# Recognizing the Acidic, Aromatic Loops of Flavodoxin

Flavodoxin, a small bacterial electron-transfer protein, posed a problem of mixed chemistry. The site was built largely from loops, where aromatic side chains lay among carboxylates and exposed backbone groups. A binder had to cover the nonpolar surfaces without stranding their polar neighbors, which give up water at a cost.

The target sequence was: MKINIIYWSGTGNTQMMAEAIAQGAEEAGAEVAVIPVSEADPSKIDADVVILGCPAMGAENLEESEFGPFYDSVKDKLAGKKLALFGSYDWGDGEWMRTWQADAEEAGAVMLAEGLIVNNTPDDEGLEKCRSLGAKAAT

The starting design, a 76-residue minibinder, was: QNSPALFKGVTDKQMPRLMEHIKKKFADAVENGDVENAEILEYMVNLADEYERTGSQRVRKELLDAADEHQYLFLP

Backbone model:
Amino acid sequence: MKINIIYWSGTGNTQMMAEAIAQGAEEAGAEVAVIPVSEADPSKIDADVVILGCPAMGAENLEESEFGPFYDSVKDKLAGKKLALFGSYDWGDGEWMRTWQADAEEAGAVMLAEGLIVNNTPDDEGLEKCRSLGAKAAT
Amino acid sequence: QNSPALFKGVTDKQMPRLMEHIKKKFADAVENGDVENAEILEYMVNLADEYERTGSQRVRKELLDAADEHQYLFLP
């Protein structure tokens, strides 16, 4: 089973989440690629499972300069794709993730779980949730 | 360098949570002895209190401009 994790991170919080998800998936026996969105092209969604990460920017938006354009370029290919979403946030209450997940569902993605959110720097519990998501994606 | 206007799109529905979060950040800055950020956040708290009292769109804009000016306080 091949899993591609594609993410944007400014502070490193979402990157920590991506790495923990990868760890959980690898421990469960999956072949995992962790790909910063700056190094991704649309072909990177050609995996058995895709896991996308982006933090809550400003007024609860996806990151606009790199992640937004990437997501727009692959959104029409999400129909039937096994997908999970993750990201960190500061001041909000998860609205960006609820909006993002609804959009992905409308595009036809098969959501493996509710979008995983962590407030600021992931603590041990947050990292364990990330590892569990990765293990779930690998099964 | 020019920062993107990340907070311009904050809706009226979102404003109470943002203002509450600013007040929490101010209290934390004071408790931690972070004098420089406490002064910046106090300015924002005063704007939030004025907005809650008056509904002034000028004060609302000034608050969101201050948040954009100090985006580092809100990085996810």

All structures and binding effects described here were computed, and only experiments could confirm them.

In the starting model, the binder's N-terminal loop lay along target G58, A59 and W91. Its first helix ran past target D90, W91, G92, D93 and E95, and its C-terminal tail reached target T11, P55, A56 and Y89. Each round applied mutations to the current lead, the best binder design up to that point, and was judged against it.

## 1. Mutation M44L

M44L was predicted to weaken binding greatly and was discarded. Position 44, in the binder's second helix, made no lasting contact with the target as either residue. Yet the N-terminal loop shifted: binder L6 moved its backbone hydrogen bond from target A59 to G58, while binder F7 and V10 lost their packing against G58 and A59, respectively. Replacing flexible methionine with branched leucine may have disturbed the binder's own packing.

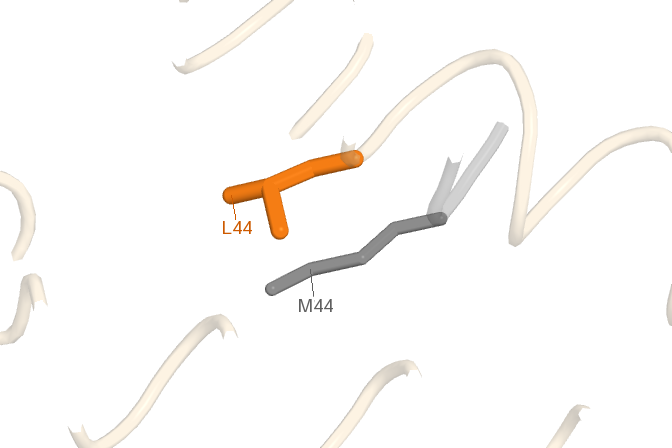
M44L is shown with no target residue near enough to draw; in the close-ups, old side chains are gray, new ones orange and target residues blue. In every panel, a dashed line is a polar contact in that particular model; the discussion ignores those that don't recur across predictions.

## 2. Mutations F74N/P76V

F74N/P76V ranked far worse, leaving the starting design in place. In the binder's tail, F74 had only grazed target D90, whereas P76 had rested against target P55, A56 and Y89 and hydrogen-bonded through its backbone to T11. The variant had no reliable pose. Losing either the aromatic ring or proline's backbone constraint could have unsettled the tail.

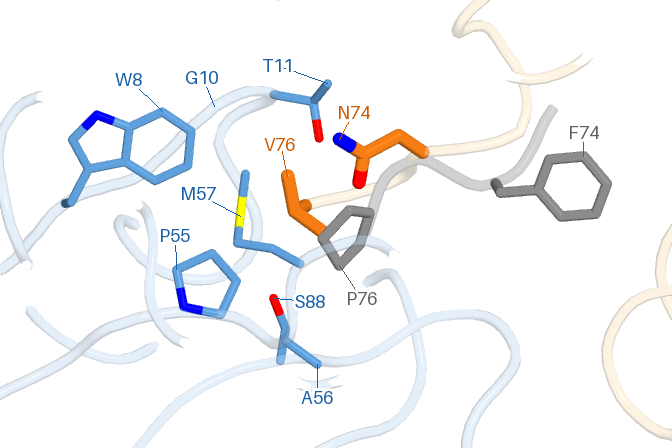
F74N/P76V is shown with nearby target residues including T11, P55, A56 and S88.

## 3. Mutations R17M/D28Q

R17M/D28Q was predicted to strengthen binding and became the current lead. R17, in the binder's first helix, had hydrogen-bonded to the backbone of target W91 and G92 and packed against both, as well as D93. Methionine gave up the hydrogen bonds but still lay against W91 and D93, suggesting that nonpolar coverage of the indole was enough here.

Position 28, farther along the helix, had no steady partner before or after, although D28Q removed a negative charge from a binder facing an acidic site. Neither mutation could be credited alone.

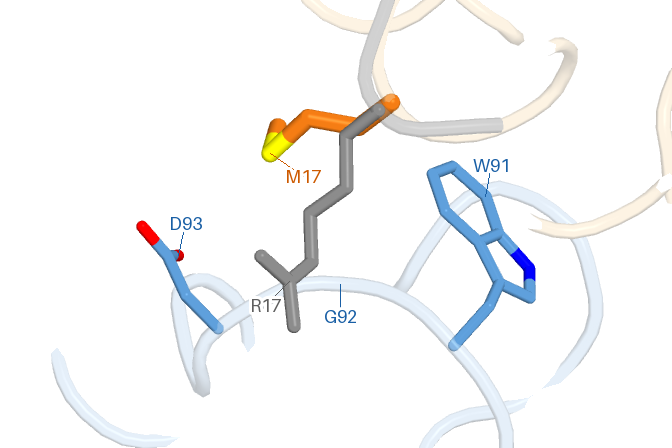
R17M is shown beside target W91, G92 and D93.

## 4. Mutations G9V/P76L

G9V/P76L was expected to be a much weaker binder and was dropped. Binder G9, in the N-terminal loop, had barely reached target A59. In the current lead, P76 fitted among target P55, A56, M57 and Y89, with backbone hydrogen bonds to T11 and S88. The variant could not be placed with confidence. Valine may have restricted a loop that relied on glycine's freedom, or leucine may have fitted poorly in proline's place.

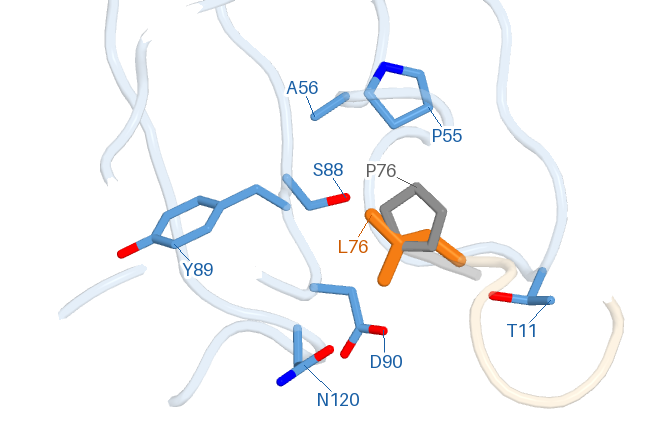
P76L is shown among target residues including T11, P55, S88 and Y89.

## 5. Mutations F26Y/L75R

F26Y/L75R was predicted to be harmful and was not kept. Binder L75 had packed against target T11. Arginine preserved that contact, added a hydrogen bond to the T11 backbone, and used its own backbone to bond with target N13 and N120. Position 26, in the first helix, stayed clear of the target. The added bonds did not explain the decline, which might have reflected the cost of desolvating arginine or of accommodating tyrosine's hydroxyl within the binder.

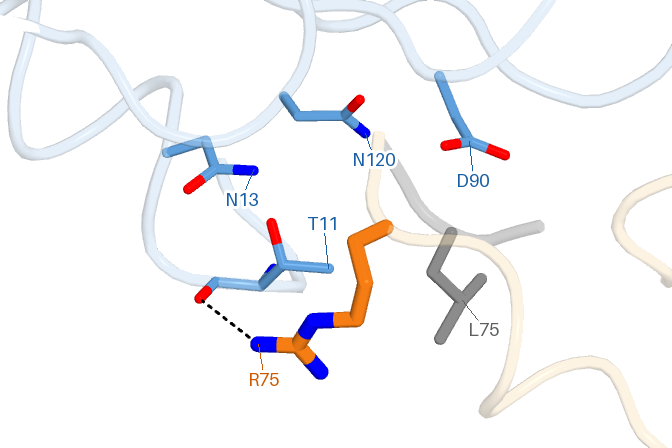
L75R is shown with target T11, N13, D90 and N120.

## 6. Mutation M44L

M44L, now applied to the lead carrying R17M/D28Q, again ranked far worse and was rejected. Neither residue engaged the target, and this time no contacts changed elsewhere. The loop shift of round 1 was therefore not a general explanation, and an effect within the binder's fold remained the plausible inference.

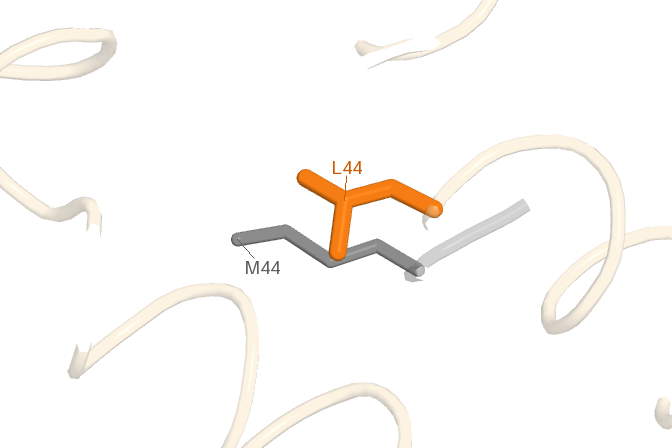
M44L is shown without target residues, none being close enough to draw.

## 7. Mutation L75M

L75M was predicted to be harmless but offered no advantage, so leucine stayed. The binder's tail traded leucine's contact with target T11 for methionine's contact with target M57. The two similarly sized nonpolar side chains apparently found comparable resting places.

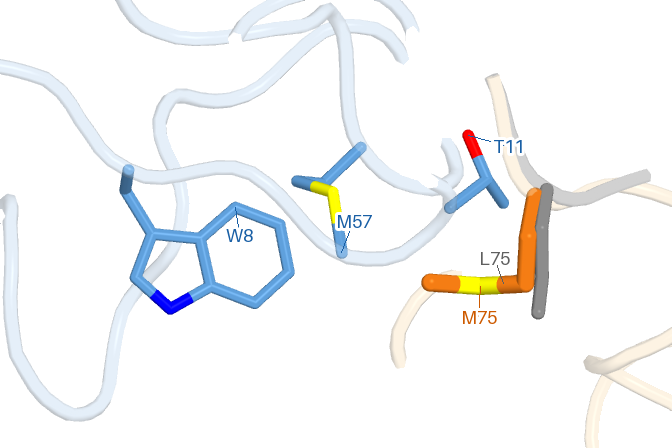
L75M is shown near target W8, T11 and M57.

## 8. Mutation F74L

F74L was predicted to diminish binding sharply and was set aside. Both residues merely brushed target D90. Elsewhere, binder P76 gained packing against D90, while binder Q14 lost a hydrogen bond to the backbone of target A59. So large a penalty at so marginal a contact suggested that the phenyl ring helped organize the binder itself. It also meant that F74N might have accounted for round 2.

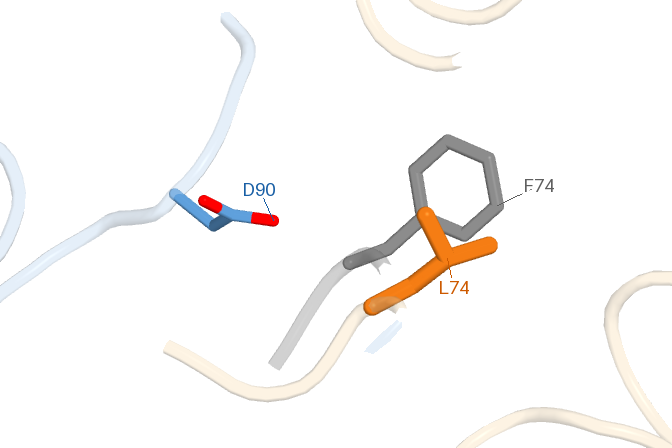
F74L is shown beside target D90.

## 9. Mutation P76S

P76S ranked about the same as the current lead, which kept its proline. At the binder's C-terminus, serine retained the backbone hydrogen bond to target T11 and packing against Y89 but left P55, A56 and M57. Instead, it hydrogen-bonded to target N13, S88, N120 and the Y89 backbone, and packed against S88 and D90. Proline was thus not indispensable: a small hydroxyl side chain seemed to make up in polar bonding what it lost in nonpolar contact.

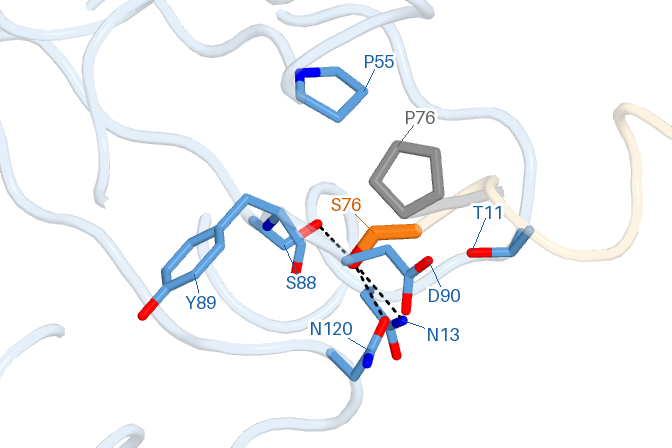
P76S is shown among target residues including T11, N13, S88, Y89 and N120.

## 10. Mutations F74I/P76L

F74I/P76L was predicted to be very harmful and went no further. No dependable pose remained in which to trace the tail's former contacts, from binder F74 near target D90 to binder P76 between T11 and Y89. Given round 8, removal of the phenyl ring might have sufficed, so the contribution of P76L was unresolved.

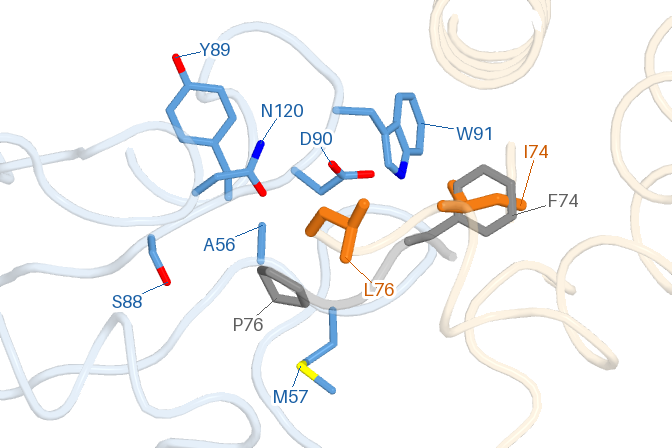
F74I/P76L, laid onto the earlier design's pose, is shown with target residues including M57, S88, Y89 and D90.

## 11. Mutations H21E/K25Y

H21E/K25Y ranked far below the current lead and was discarded. From the binder's first helix, H21 had hydrogen-bonded to target D90 and packed against D90 and W91, while K25 had formed a salt bridge with D90. The variant yielded no trustworthy pose. Together, the mutations removed a positive charge and introduced a negative one where the helix had met a carboxylate, making electrostatic mismatch a likely cause.

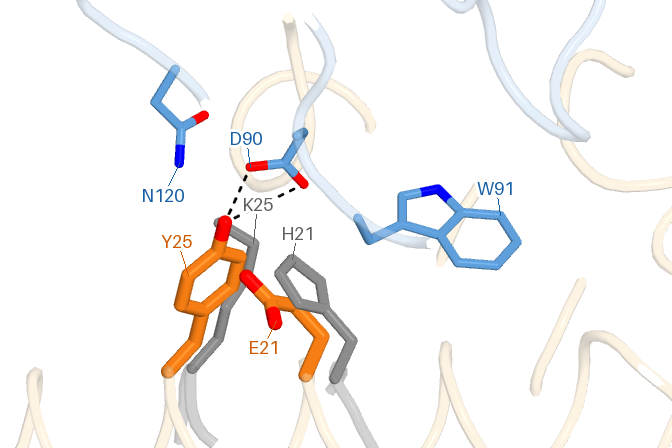
H21E/K25Y is shown with target D90, W91 and N120.

## 12. Mutations L73H/L75A

L73H/L75A was expected to be a weaker binder and was not adopted. Tail position 73 only skimmed target D90 as either residue. At binder position 75, alanine replaced leucine's packing against target T11 with glancing contacts to T11, D90 and N120. Lost nonpolar bulk may have mattered, though histidine could have shared the blame. Binder Q14 gained a hydrogen bond to target E60, but this did not rescue the variant.

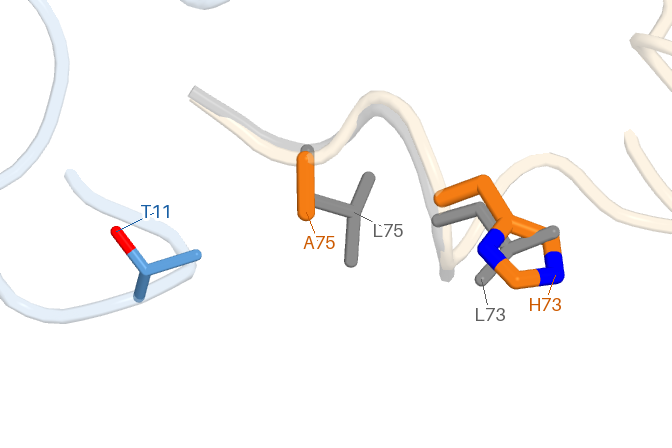
L73H/L75A is shown with target T11.

## 13. Mutation P4K

P4K was predicted to boost binding and was carried forward. Neither residue at this position in the binder's N-terminal loop held on to the target, although binder Q14 gained a hydrogen bond to target E60. That bond had also appeared in the poorer variant of round 12, so it was an incomplete explanation. Lysine may have offered long-range attraction to the acidic site, or removing proline may have relaxed the loop.

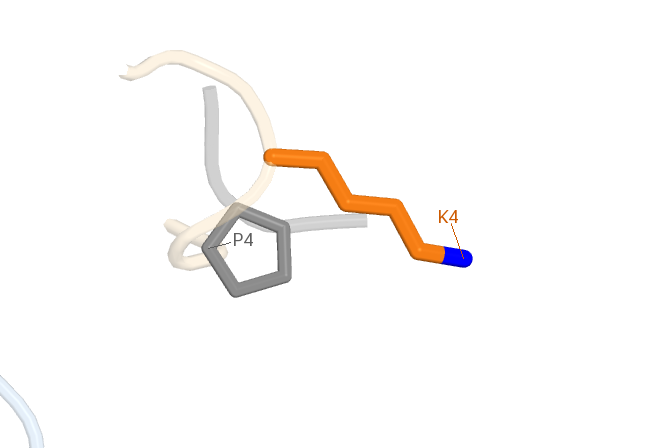
P4K is shown with no target residue close enough to draw.

## 14. Mutations F74I/P76I

F74I/P76I was predicted to weaken binding severely, and the current lead stood. Binder F74 had lain at the edge of target D90, and binder P76 had engaged target T11, P55, M57 and Y89, but the variant's placement was too uncertain to assign contacts. As in round 10, the loss of the phenyl ring could not be separated from the arrival of a branched terminal side chain.

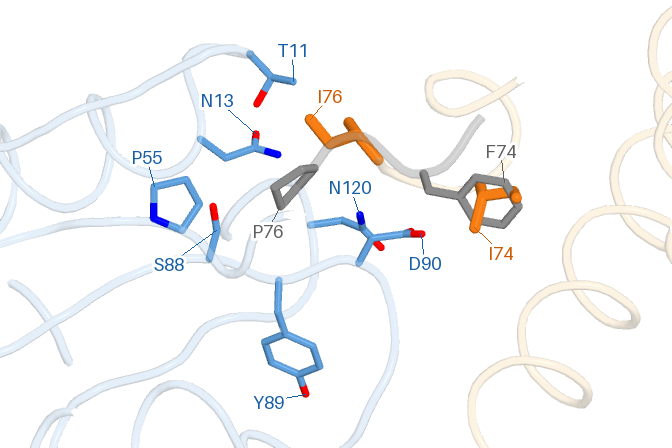
F74I/P76I, laid onto the earlier design's pose, is shown with target residues including T11, P55, Y89 and D90.

## 15. Mutations Q14K/A67M

Q14K/A67M was predicted to be helpful and became the current lead. Q14, in the binder's first helix, had packed against target W91 and hydrogen-bonded to E60 and the A59 backbone. Lysine kept the W91 contact, packed against target E95, and formed salt bridges with E60 and E95. Its chemistry suited the spot, offering a hydrocarbon stem for the indole and a positive tip for the carboxylates. Position 67, in the third helix, made no persistent target contact as either residue, but an indirect contribution could not be excluded.

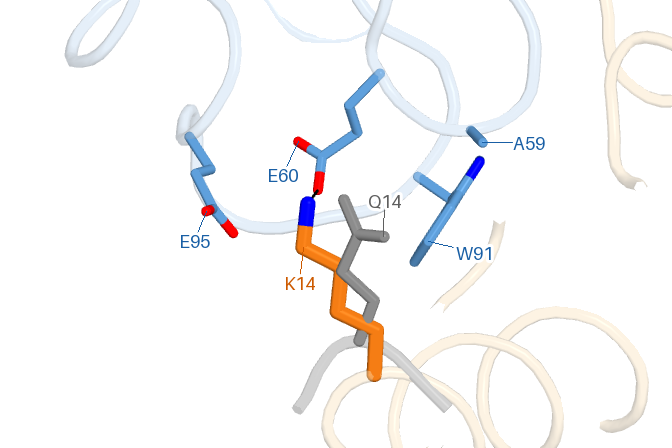
Q14K is shown with target A59, E60, W91 and E95.

## 16. Mutations S3R/P76F

S3R/P76F ranked far worse and was rejected. Binder position 3, in the N-terminal loop, stayed unengaged. At position 76, phenylalanine lost proline's packing against target P55 and Y89, lying instead against W8 and M57, with backbone hydrogen bonds to target G10 and T11. Binder L6 gained contact with target M57 and binder L75 with target D90, while binder M17 lost target D93. The large ring may have forced a less favorable arrangement, although S3R was never tested alone.

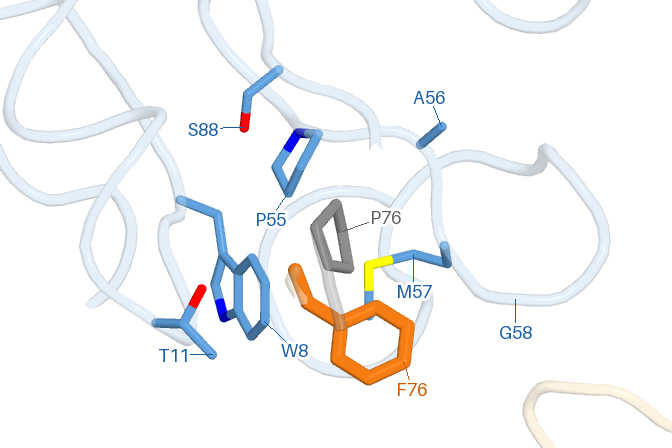
P76F is shown among target residues including W8, T11, P55 and M57.

## 17. Mutations L18T/P76R

L18T/P76R was predicted to diminish binding greatly and was dropped. L18, in the binder's first helix, had packed against target W91, and binder P76 had sat against target P55, M57 and Y89. No credible pose emerged for the variant. Smaller, polar threonine may have covered the indole poorly, while arginine may have been too long for the terminal niche.

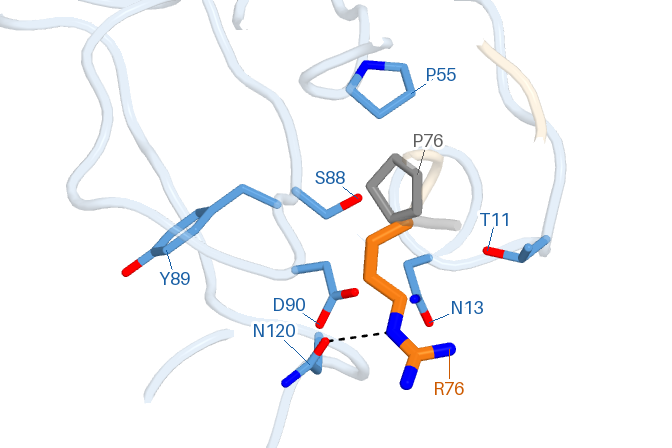
P76R is shown among target residues including T11, P55, Y89 and D90.

## The resulting design

The best design came from round 15 and carried P4K/Q14K/R17M/D28Q/A67M. It ranked far better than the starting design, and its interface was predicted with confidence.

Its sequence was: QNSKALFKGVTDKKMPMLMEHIKKKFAQAVENGDVENAEILEYMVNLADEYERTGSQRVRKELLDAMDEHQYLFLP

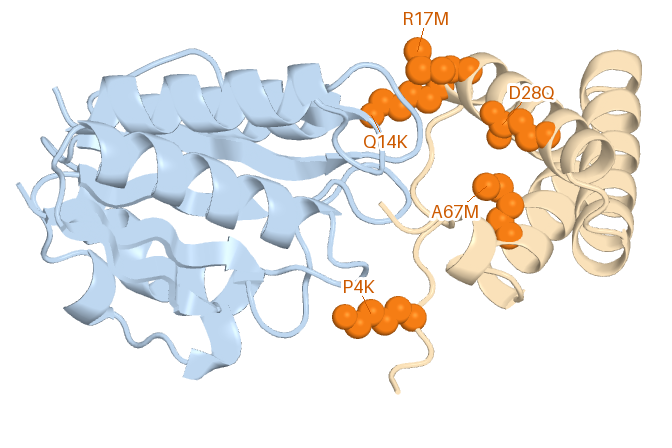
The final complex is shown with the target in pale blue, the binder in pale orange, and side chains that differ from the start as orange spheres.

## What the site asked of a binder

The predictions favored nonpolar coverage of target W91, bordered by partners for the surrounding carboxylates. Binder F7, V10, M17 and L18 supplied that coverage, while binder L6 held target A59 backbone to backbone. Binder K14 and H21 served both purposes, touching W91 while K14 paired with target E60 and E95, and H21 joined K25 at target D90. Long cationic side chains suited positions 14 and 25, and a hydrogen-bonding ring suited 21; the variant that put an acid at 21 and removed the charge at 25 fared badly.

In the tail, the predictions favored a compact residue at binder position 76, either proline or serine, with its backbone bonded to target T11. Every variant with a larger or branched residue there ranked far worse, though each carried a second mutation. Leucine and methionine served about equally at position 75.

Finally, the predictions argued against replacing binder M44 or F74 with leucine, even though neither made substantial contact with the target. Extra hydrogen bonds did not ensure a better rank, and residues outside the main interface appeared to matter, perhaps by holding the contacting ones in place.